# Fitting a minibinder to the helices of a TfoX domain

The target is a TfoX C-terminal domain-containing protein from Pseudomonadota: MAAENGRLFPGIGPKSGEMLRAAGITSLPQFRELGSVRAYVMVKRAARENPSLNFKPSLNFLWGLEGLLTGEHWRDIAKNERTSLLLALEEAERNRSSS

The starting design is a 94-residue minibinder: MARIREIRRERVKGKVKELKGMLSKKGFDEDIVFVLIEILEEIEKGRVDVKLARRFIRLIEYFIENSDNPDFTYILKQIKELLKFVLKVLEEEQ

The site is helical. Target L59, W63, L86 and L87 offer hydrophobic surface, R82 and T83 offer polar groups, and E90, E91, E93 and R94 form a charged edge. The binder meets it with helices 2 and 3. All structures and outcomes here are model predictions, not experimental measurements. Each variant is built from, and compared with, the best design so far: the incumbent.

## Helix 2 and target T83

The first variant combines D31→E and E38→K in helix 2. Binder D31 rests against target L59 and W63, while E38 hydrogen-bonds to target T83. Relative to the starting design, the pair is likely detrimental to binding. The model cannot place the variant reliably. A lysine near target R82 may be repelled, though the longer acid at 31 could also contribute.

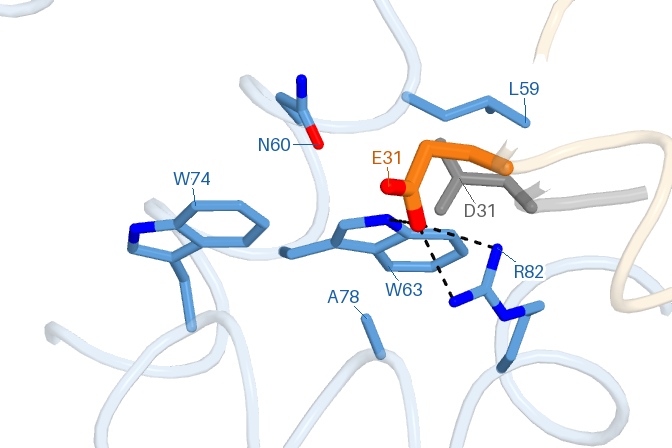
D31→E near target L59, N60 and W63, with the old side chain gray, the new one orange and target residues blue. Here and below, any dashes link polar atoms that lie close in one sampled model; some don't hold up in repeat predictions, and the text doesn't count them.

Next come R3→P, F34→Y and E38→D. Binder R3, in helix 1, has no lasting target contact, F34 lies against target R82, and E38 bonds to T83. This variant is predicted to be strongly affinity-enhancing, and all three mutations pass into the new incumbent. D38 keeps the hydrogen bond and adds a salt bridge to R82, Y34 still leans on R82, and P3 stays clear of the target. The shorter acid plausibly positions its charge better, but its contribution is not isolated.

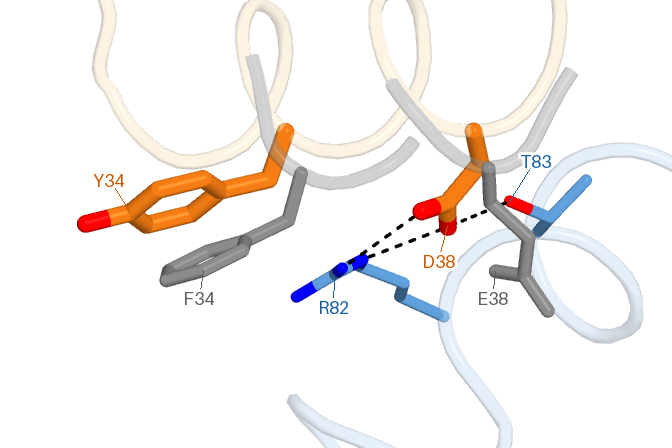
E38→D and F34→Y beside target R82 and T83.

## Helix 3 and the supporting helices

D38→S and R55→E change a charge on each interface helix. Binder D38 engages target R82 and T83, and R55, in helix 3, touches target L87 and forms a salt bridge with E91. Benchmarked against the incumbent, the variant ranks far lower for predicted binding. No dependable arrangement emerges. Serine cannot form a salt bridge, and E55 would face another acid, so both charge pairs are probably lost.

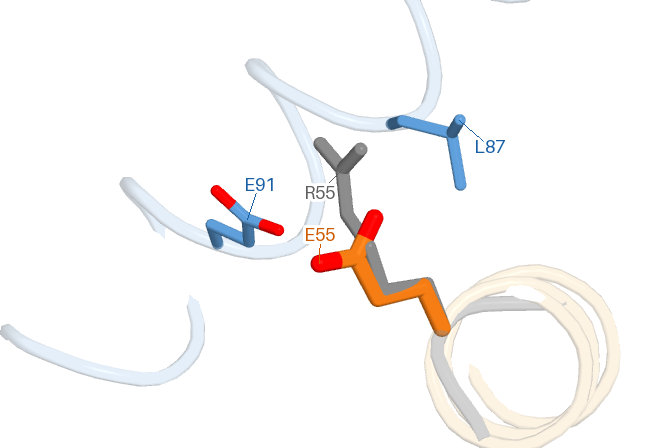
R55→E, overlaid on the earlier pose, near target L87 and E91.

E6→G, R54→E and F72→L fall in binder helices 1, 3 and 4, where none of the old residues touches the target consistently. In computed binding, the advantage goes to the incumbent by a wide margin. The replacements make no regular contact either, so the contacts do not explain this. A helical glycine or a smaller hydrophobic residue might weaken the binder's own fold.

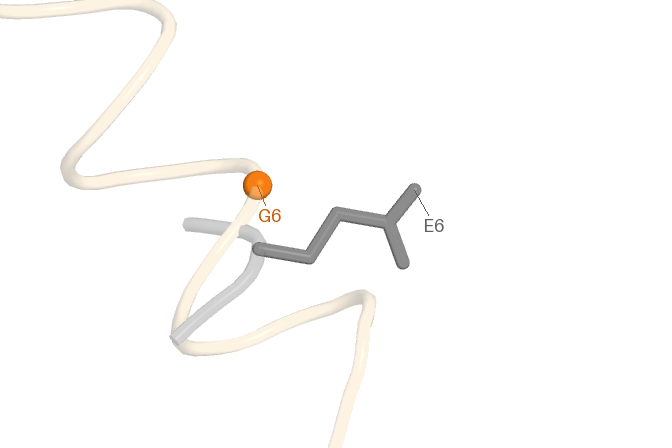
E6→G, with no target residue close enough to draw.

## The surface around target R82 and L87

The next variant carries D31→I, R55→K and F56→M. Binder D31 touches target L59, R55 meets L87 and E91, and F56 sits against T83 and L87. The takeaway is that predicted binding deteriorates sharply, and the model settles on no clear complex. Preserving charge at 55 and hydrophobicity at 56 is not enough in this combination, perhaps because reach and shape matter too.

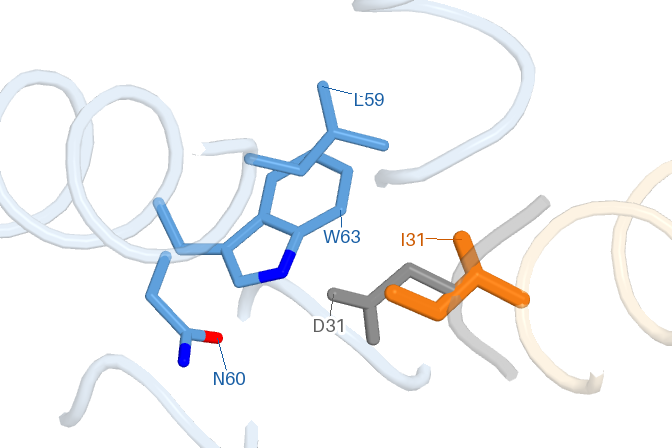
D31→I near target L59, N60 and W63.

V35→P and R55→G alter both interface helices. Binder V35 contacts target R82, and R55 contacts L87 and E91. In summary, this is a large predicted setback, with the binder's position left uncertain. Proline lacks the backbone hydrogen that a helix needs and glycine makes helices more flexible, so the damage may extend beyond the lost contacts.

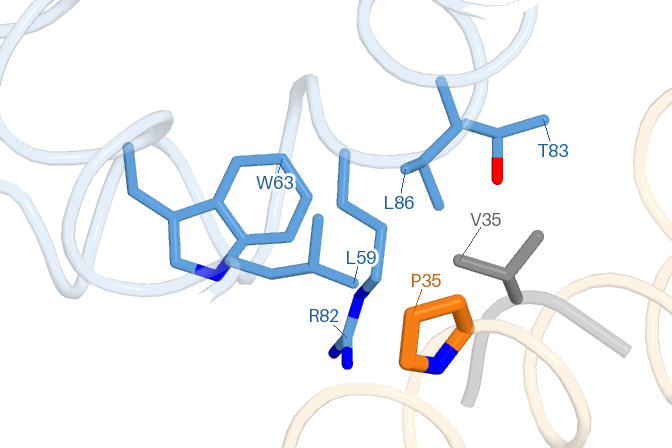
V35→P near target R82, T83 and L86.

V35→Q and F56→Q put glutamines where binder V35 meets target R82 and F56 meets T83 and L87. Relative to the incumbent, they are likely very detrimental to binding. There is no trustworthy placement to inspect. Glutamine suits helices well, so a more plausible cost is putting polar amides where nonpolar side chains fitted.

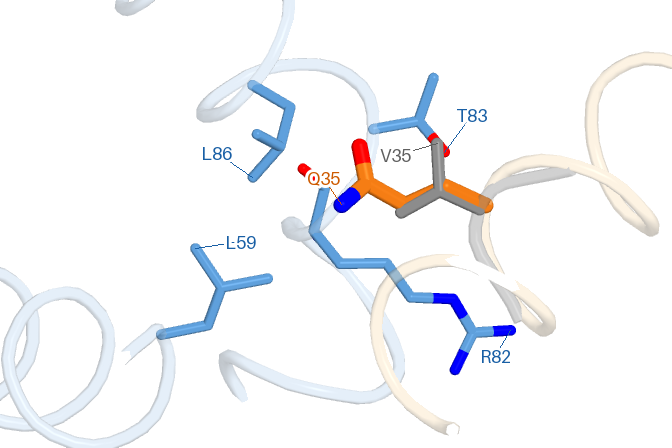
V35→Q, overlaid on the earlier pose, near target R82, T83 and L86.

V35→S, L52→Y and Y62→M come next. Binder V35 adjoins target R82, and L52, in helix 3, only grazes L87. Farther along that helix, Y62 lies against target E90 and E93 and hydrogen-bonds to K44 and E93. The variant is predicted to be strongly affinity-lowering, and its docking is unresolved. Methionine cannot reproduce the hydroxyl's bonds and serine offers less nonpolar surface than valine, either of which could matter.

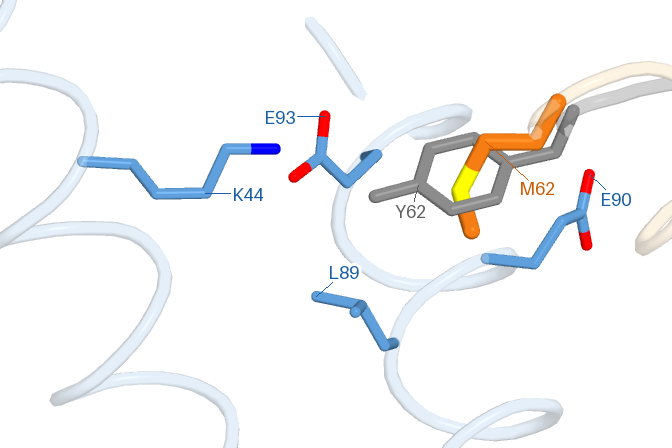
Y62→M near target K44, E90 and E93.

D38→E, R55→T and L59→A follow. Binder D38 bonds to target R82 and T83, R55 meets L87 and E91, and the binder's L59, in helix 3, nestles against target L86 and L87. Against the incumbent, the variant ranks much lower for modelled binding. It finds no convincing position. The starting design docked with E38, which points suspicion toward the shortened side chains at 55 and 59.

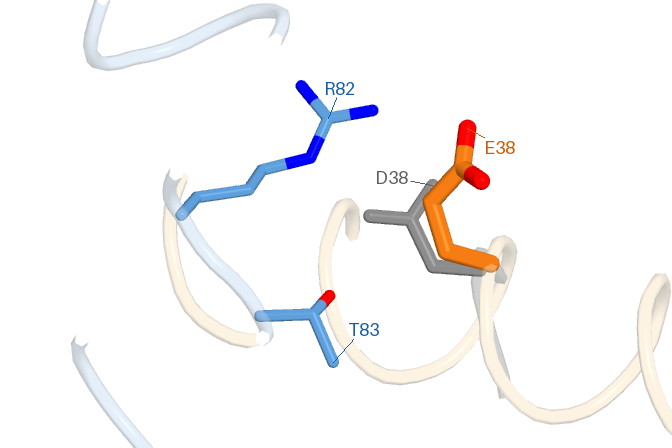
D38→E, overlaid on the earlier pose, beside target R82 and T83.

## The W63 patch and the charged edge

D31→Y comes with Y34→F, which restores the original residue. Binder D31 touches target L59, and Y34 rests on R82. In predicted binding, the advantage goes to the variant by a wide margin, and it becomes the incumbent with both mutations. Y31 spreads across target L59, N60, W63 and A78 and hydrogen-bonds to N60, while F34 keeps the R82 contact. A ring with a polar tip seems to suit this largely hydrophobic patch better than a small acid. That makes Y31 the likelier contributor, although it is not tested alone.

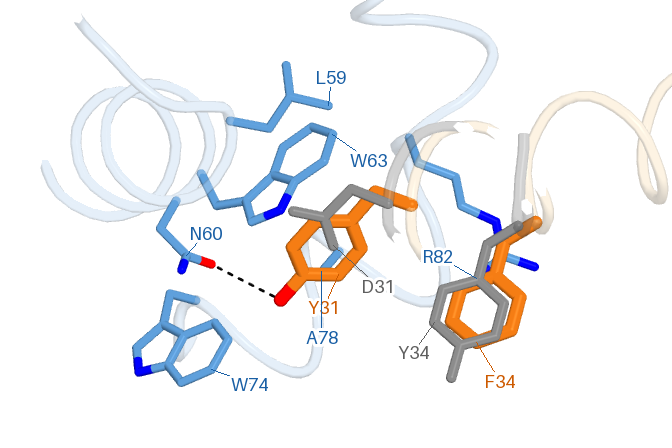
D31→Y and Y34→F near target L59, N60, W63, A78 and R82.

The next set is D38→Y, R58→E and Y62→F. Binder D38 pairs with target R82 and T83, and Y62 contacts E90 and hydrogen-bonds to E93. Binder R58, in helix 3, lies against target R94 despite their like charges. The takeaway is a steep fall in predicted binding, with no reliable complex. E58 might be expected to attract R94, but any benefit may be swamped by losing the charge at 38 and the hydroxyl at 62.

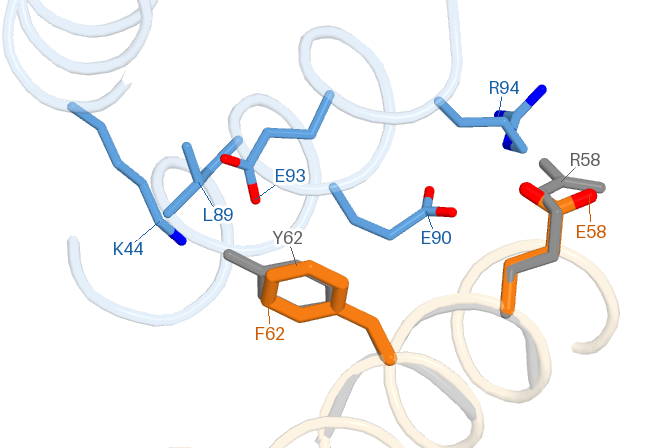
Y62→F and R58→E, overlaid on the earlier pose, near target E90, E93 and R94.

Y31→E and Y62→L replace tyrosines at opposite ends of the interface. Binder Y31 covers the patch around target N60 and W63, and Y62 meets E90 and E93. The summary is a major setback in computed binding. The model is unsure where this binder sits, possibly because each end gives up both a ring and its hydrogen-bonding hydroxyl.

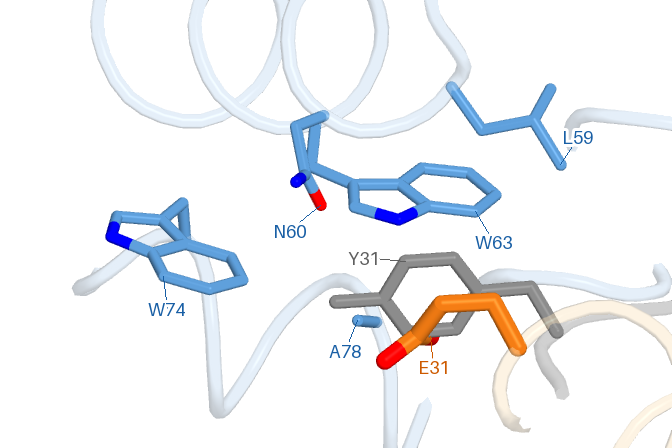
Y31→E near target L59, N60, W63 and A78.

## The contacts with target L86 and R94

Y31→G, R58→N and L59→F arrive together. Binder Y31 occupies the W63 patch, R58 touches target R94, and binder L59 meets target L86 and L87. This combination is likely far worse for binding than the incumbent, and it yields no settled placement. Glycine would leave the patch uncovered, and phenylalanine may fit the target's leucines poorly despite being hydrophobic.

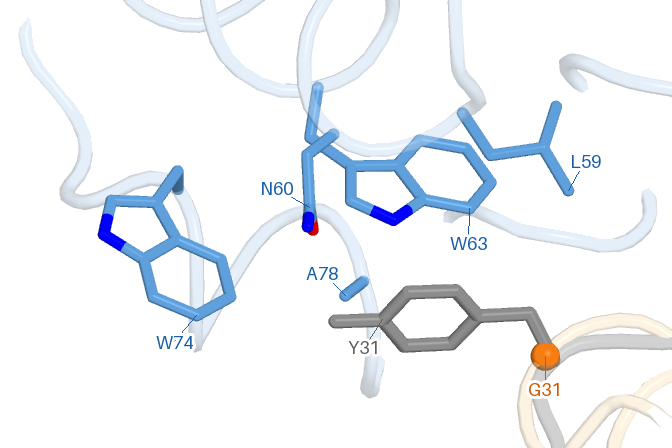
Y31→G, overlaid on the earlier pose, near target L59, N60, W63 and A78.

L52→D, R58→A and L59→A all lie in helix 3. Binder L52 brushes target L87, R58 meets R94, and L59 contacts L86 and L87. The variant is predicted to lower affinity greatly, with its docking left in doubt. The alanines probably strip away contact surface, while aspartate brings a charge near a target leucine.

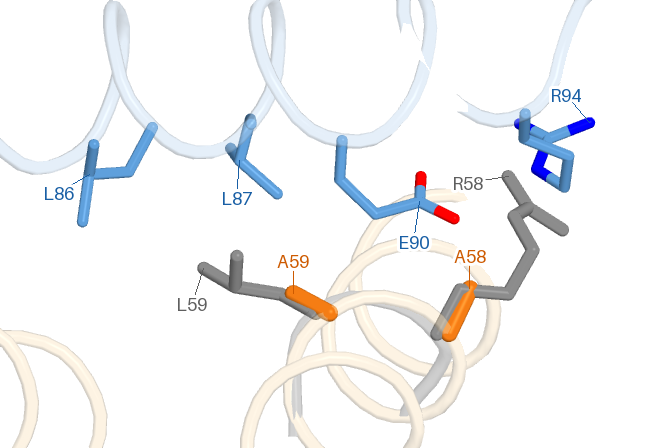
L59→A and R58→A, overlaid on the earlier pose, near target L86, L87, E90 and R94.

R55→M, R58→K and Y62→F also change helix 3. In this incumbent, binder R55 touches target L87 without the earlier E91 salt bridge, R58 meets R94, and Y62 contacts E90 and bonds to E93. The variant ranks far below the incumbent for predicted binding and cannot be positioned with confidence. Losing the hydroxyl would fit every variant that changes 62, but that position never changes alone.

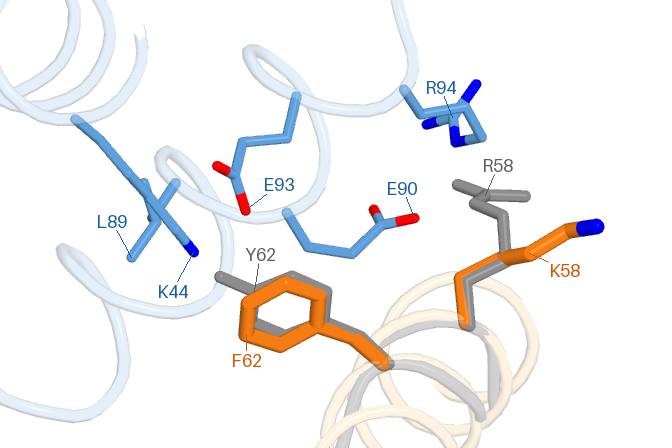
Y62→F and R58→K, overlaid on the earlier pose, near target E90, E93 and R94.

## The aromatic contacts with target W63, L87 and R82

Y31→R and F56→H replace the binder rings that rest on the target's W63 patch and L87, respectively. In modelled binding, the incumbent holds a large advantage. No firm arrangement appears for the variant. Arginine adds charge and histidine adds polarity, and both may be poor matches for these mostly nonpolar surfaces.

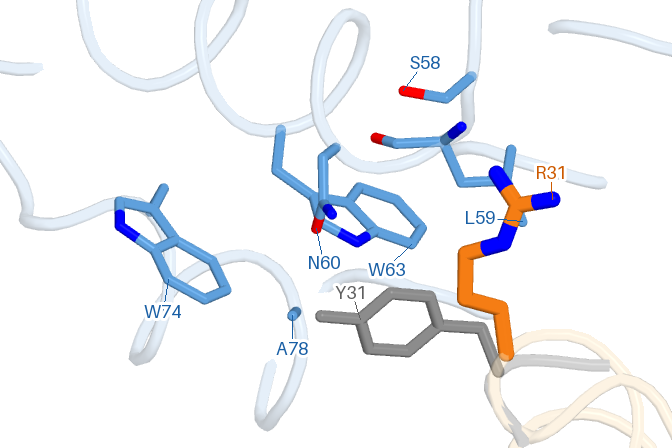
Y31→R, overlaid on the earlier pose, near target L59, N60 and W63.

F34→W and D38→S change two binder neighbors of target R82. F34 lies against it, while D38 forms a salt bridge with it and bonds to T83. The takeaway is that predicted binding drops heavily, and the complex is poorly defined. Both variants containing S38 fare badly, consistent with a need for the acid, though tryptophan may also crowd the site.

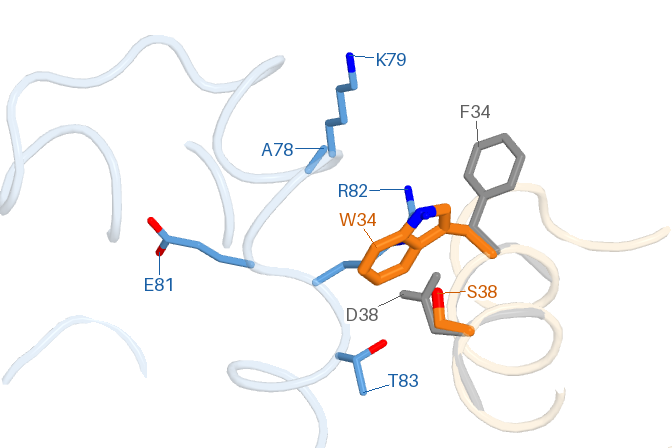
F34→W and D38→S, overlaid on the earlier pose, near target A78, R82 and T83.

## What this target wants

The best design overall is the one produced by D31→Y and Y34→F: MAPIREIRRERVKGKVKELKGMLSKKGFDEYIVFVLIDILEEIEKGRVDVKLARRFIRLIEYFIENSDNPDFTYILKQIKELLKFVLKVLEEEQ

It differs from the start by R3→P, D31→Y and E38→D. Its predicted binding is far better, and its interface is modelled with confidence.

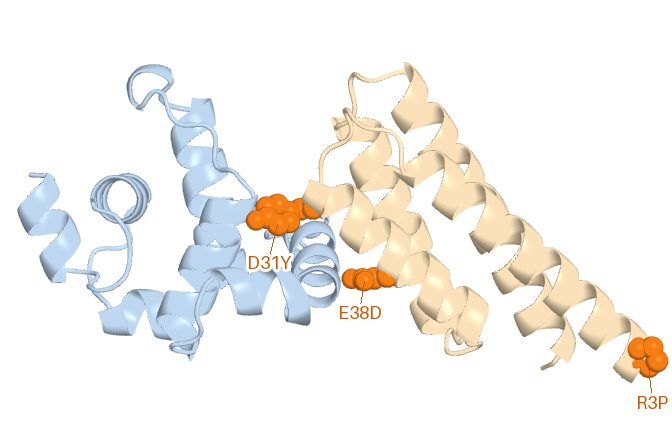
The final complex, with the target pale blue, the binder pale orange and side chains that differ from the start as orange spheres.

On binder helix 2, the predictions favor tyrosine at 31 to cover the target's W63 patch and bond to N60, and aspartate at 38 to engage R82 and T83. Between them, F34 meets R82, with tyrosine also accommodated, and compact V35 fits against R82, T83 and L86.

On helix 3, they favor keeping hydrophobic F56, L59 and F63 over target L86 and L87, and Y62 with its hydroxyl toward E93. The long arginines at 55 and 58 lie against target L87 and R94, and no variant replacing either does better, even with the like charges at 58.

The predictions argue against removing the acid at 38, shrinking or adding polarity to the hydrophobic contacts, and putting proline or glycine in the interface helices. Residues that miss the target are not automatically safe to change either. Because every variant carries several mutations, these preferences are inferences from combinations, and whether any of these designs really binds remains unknown.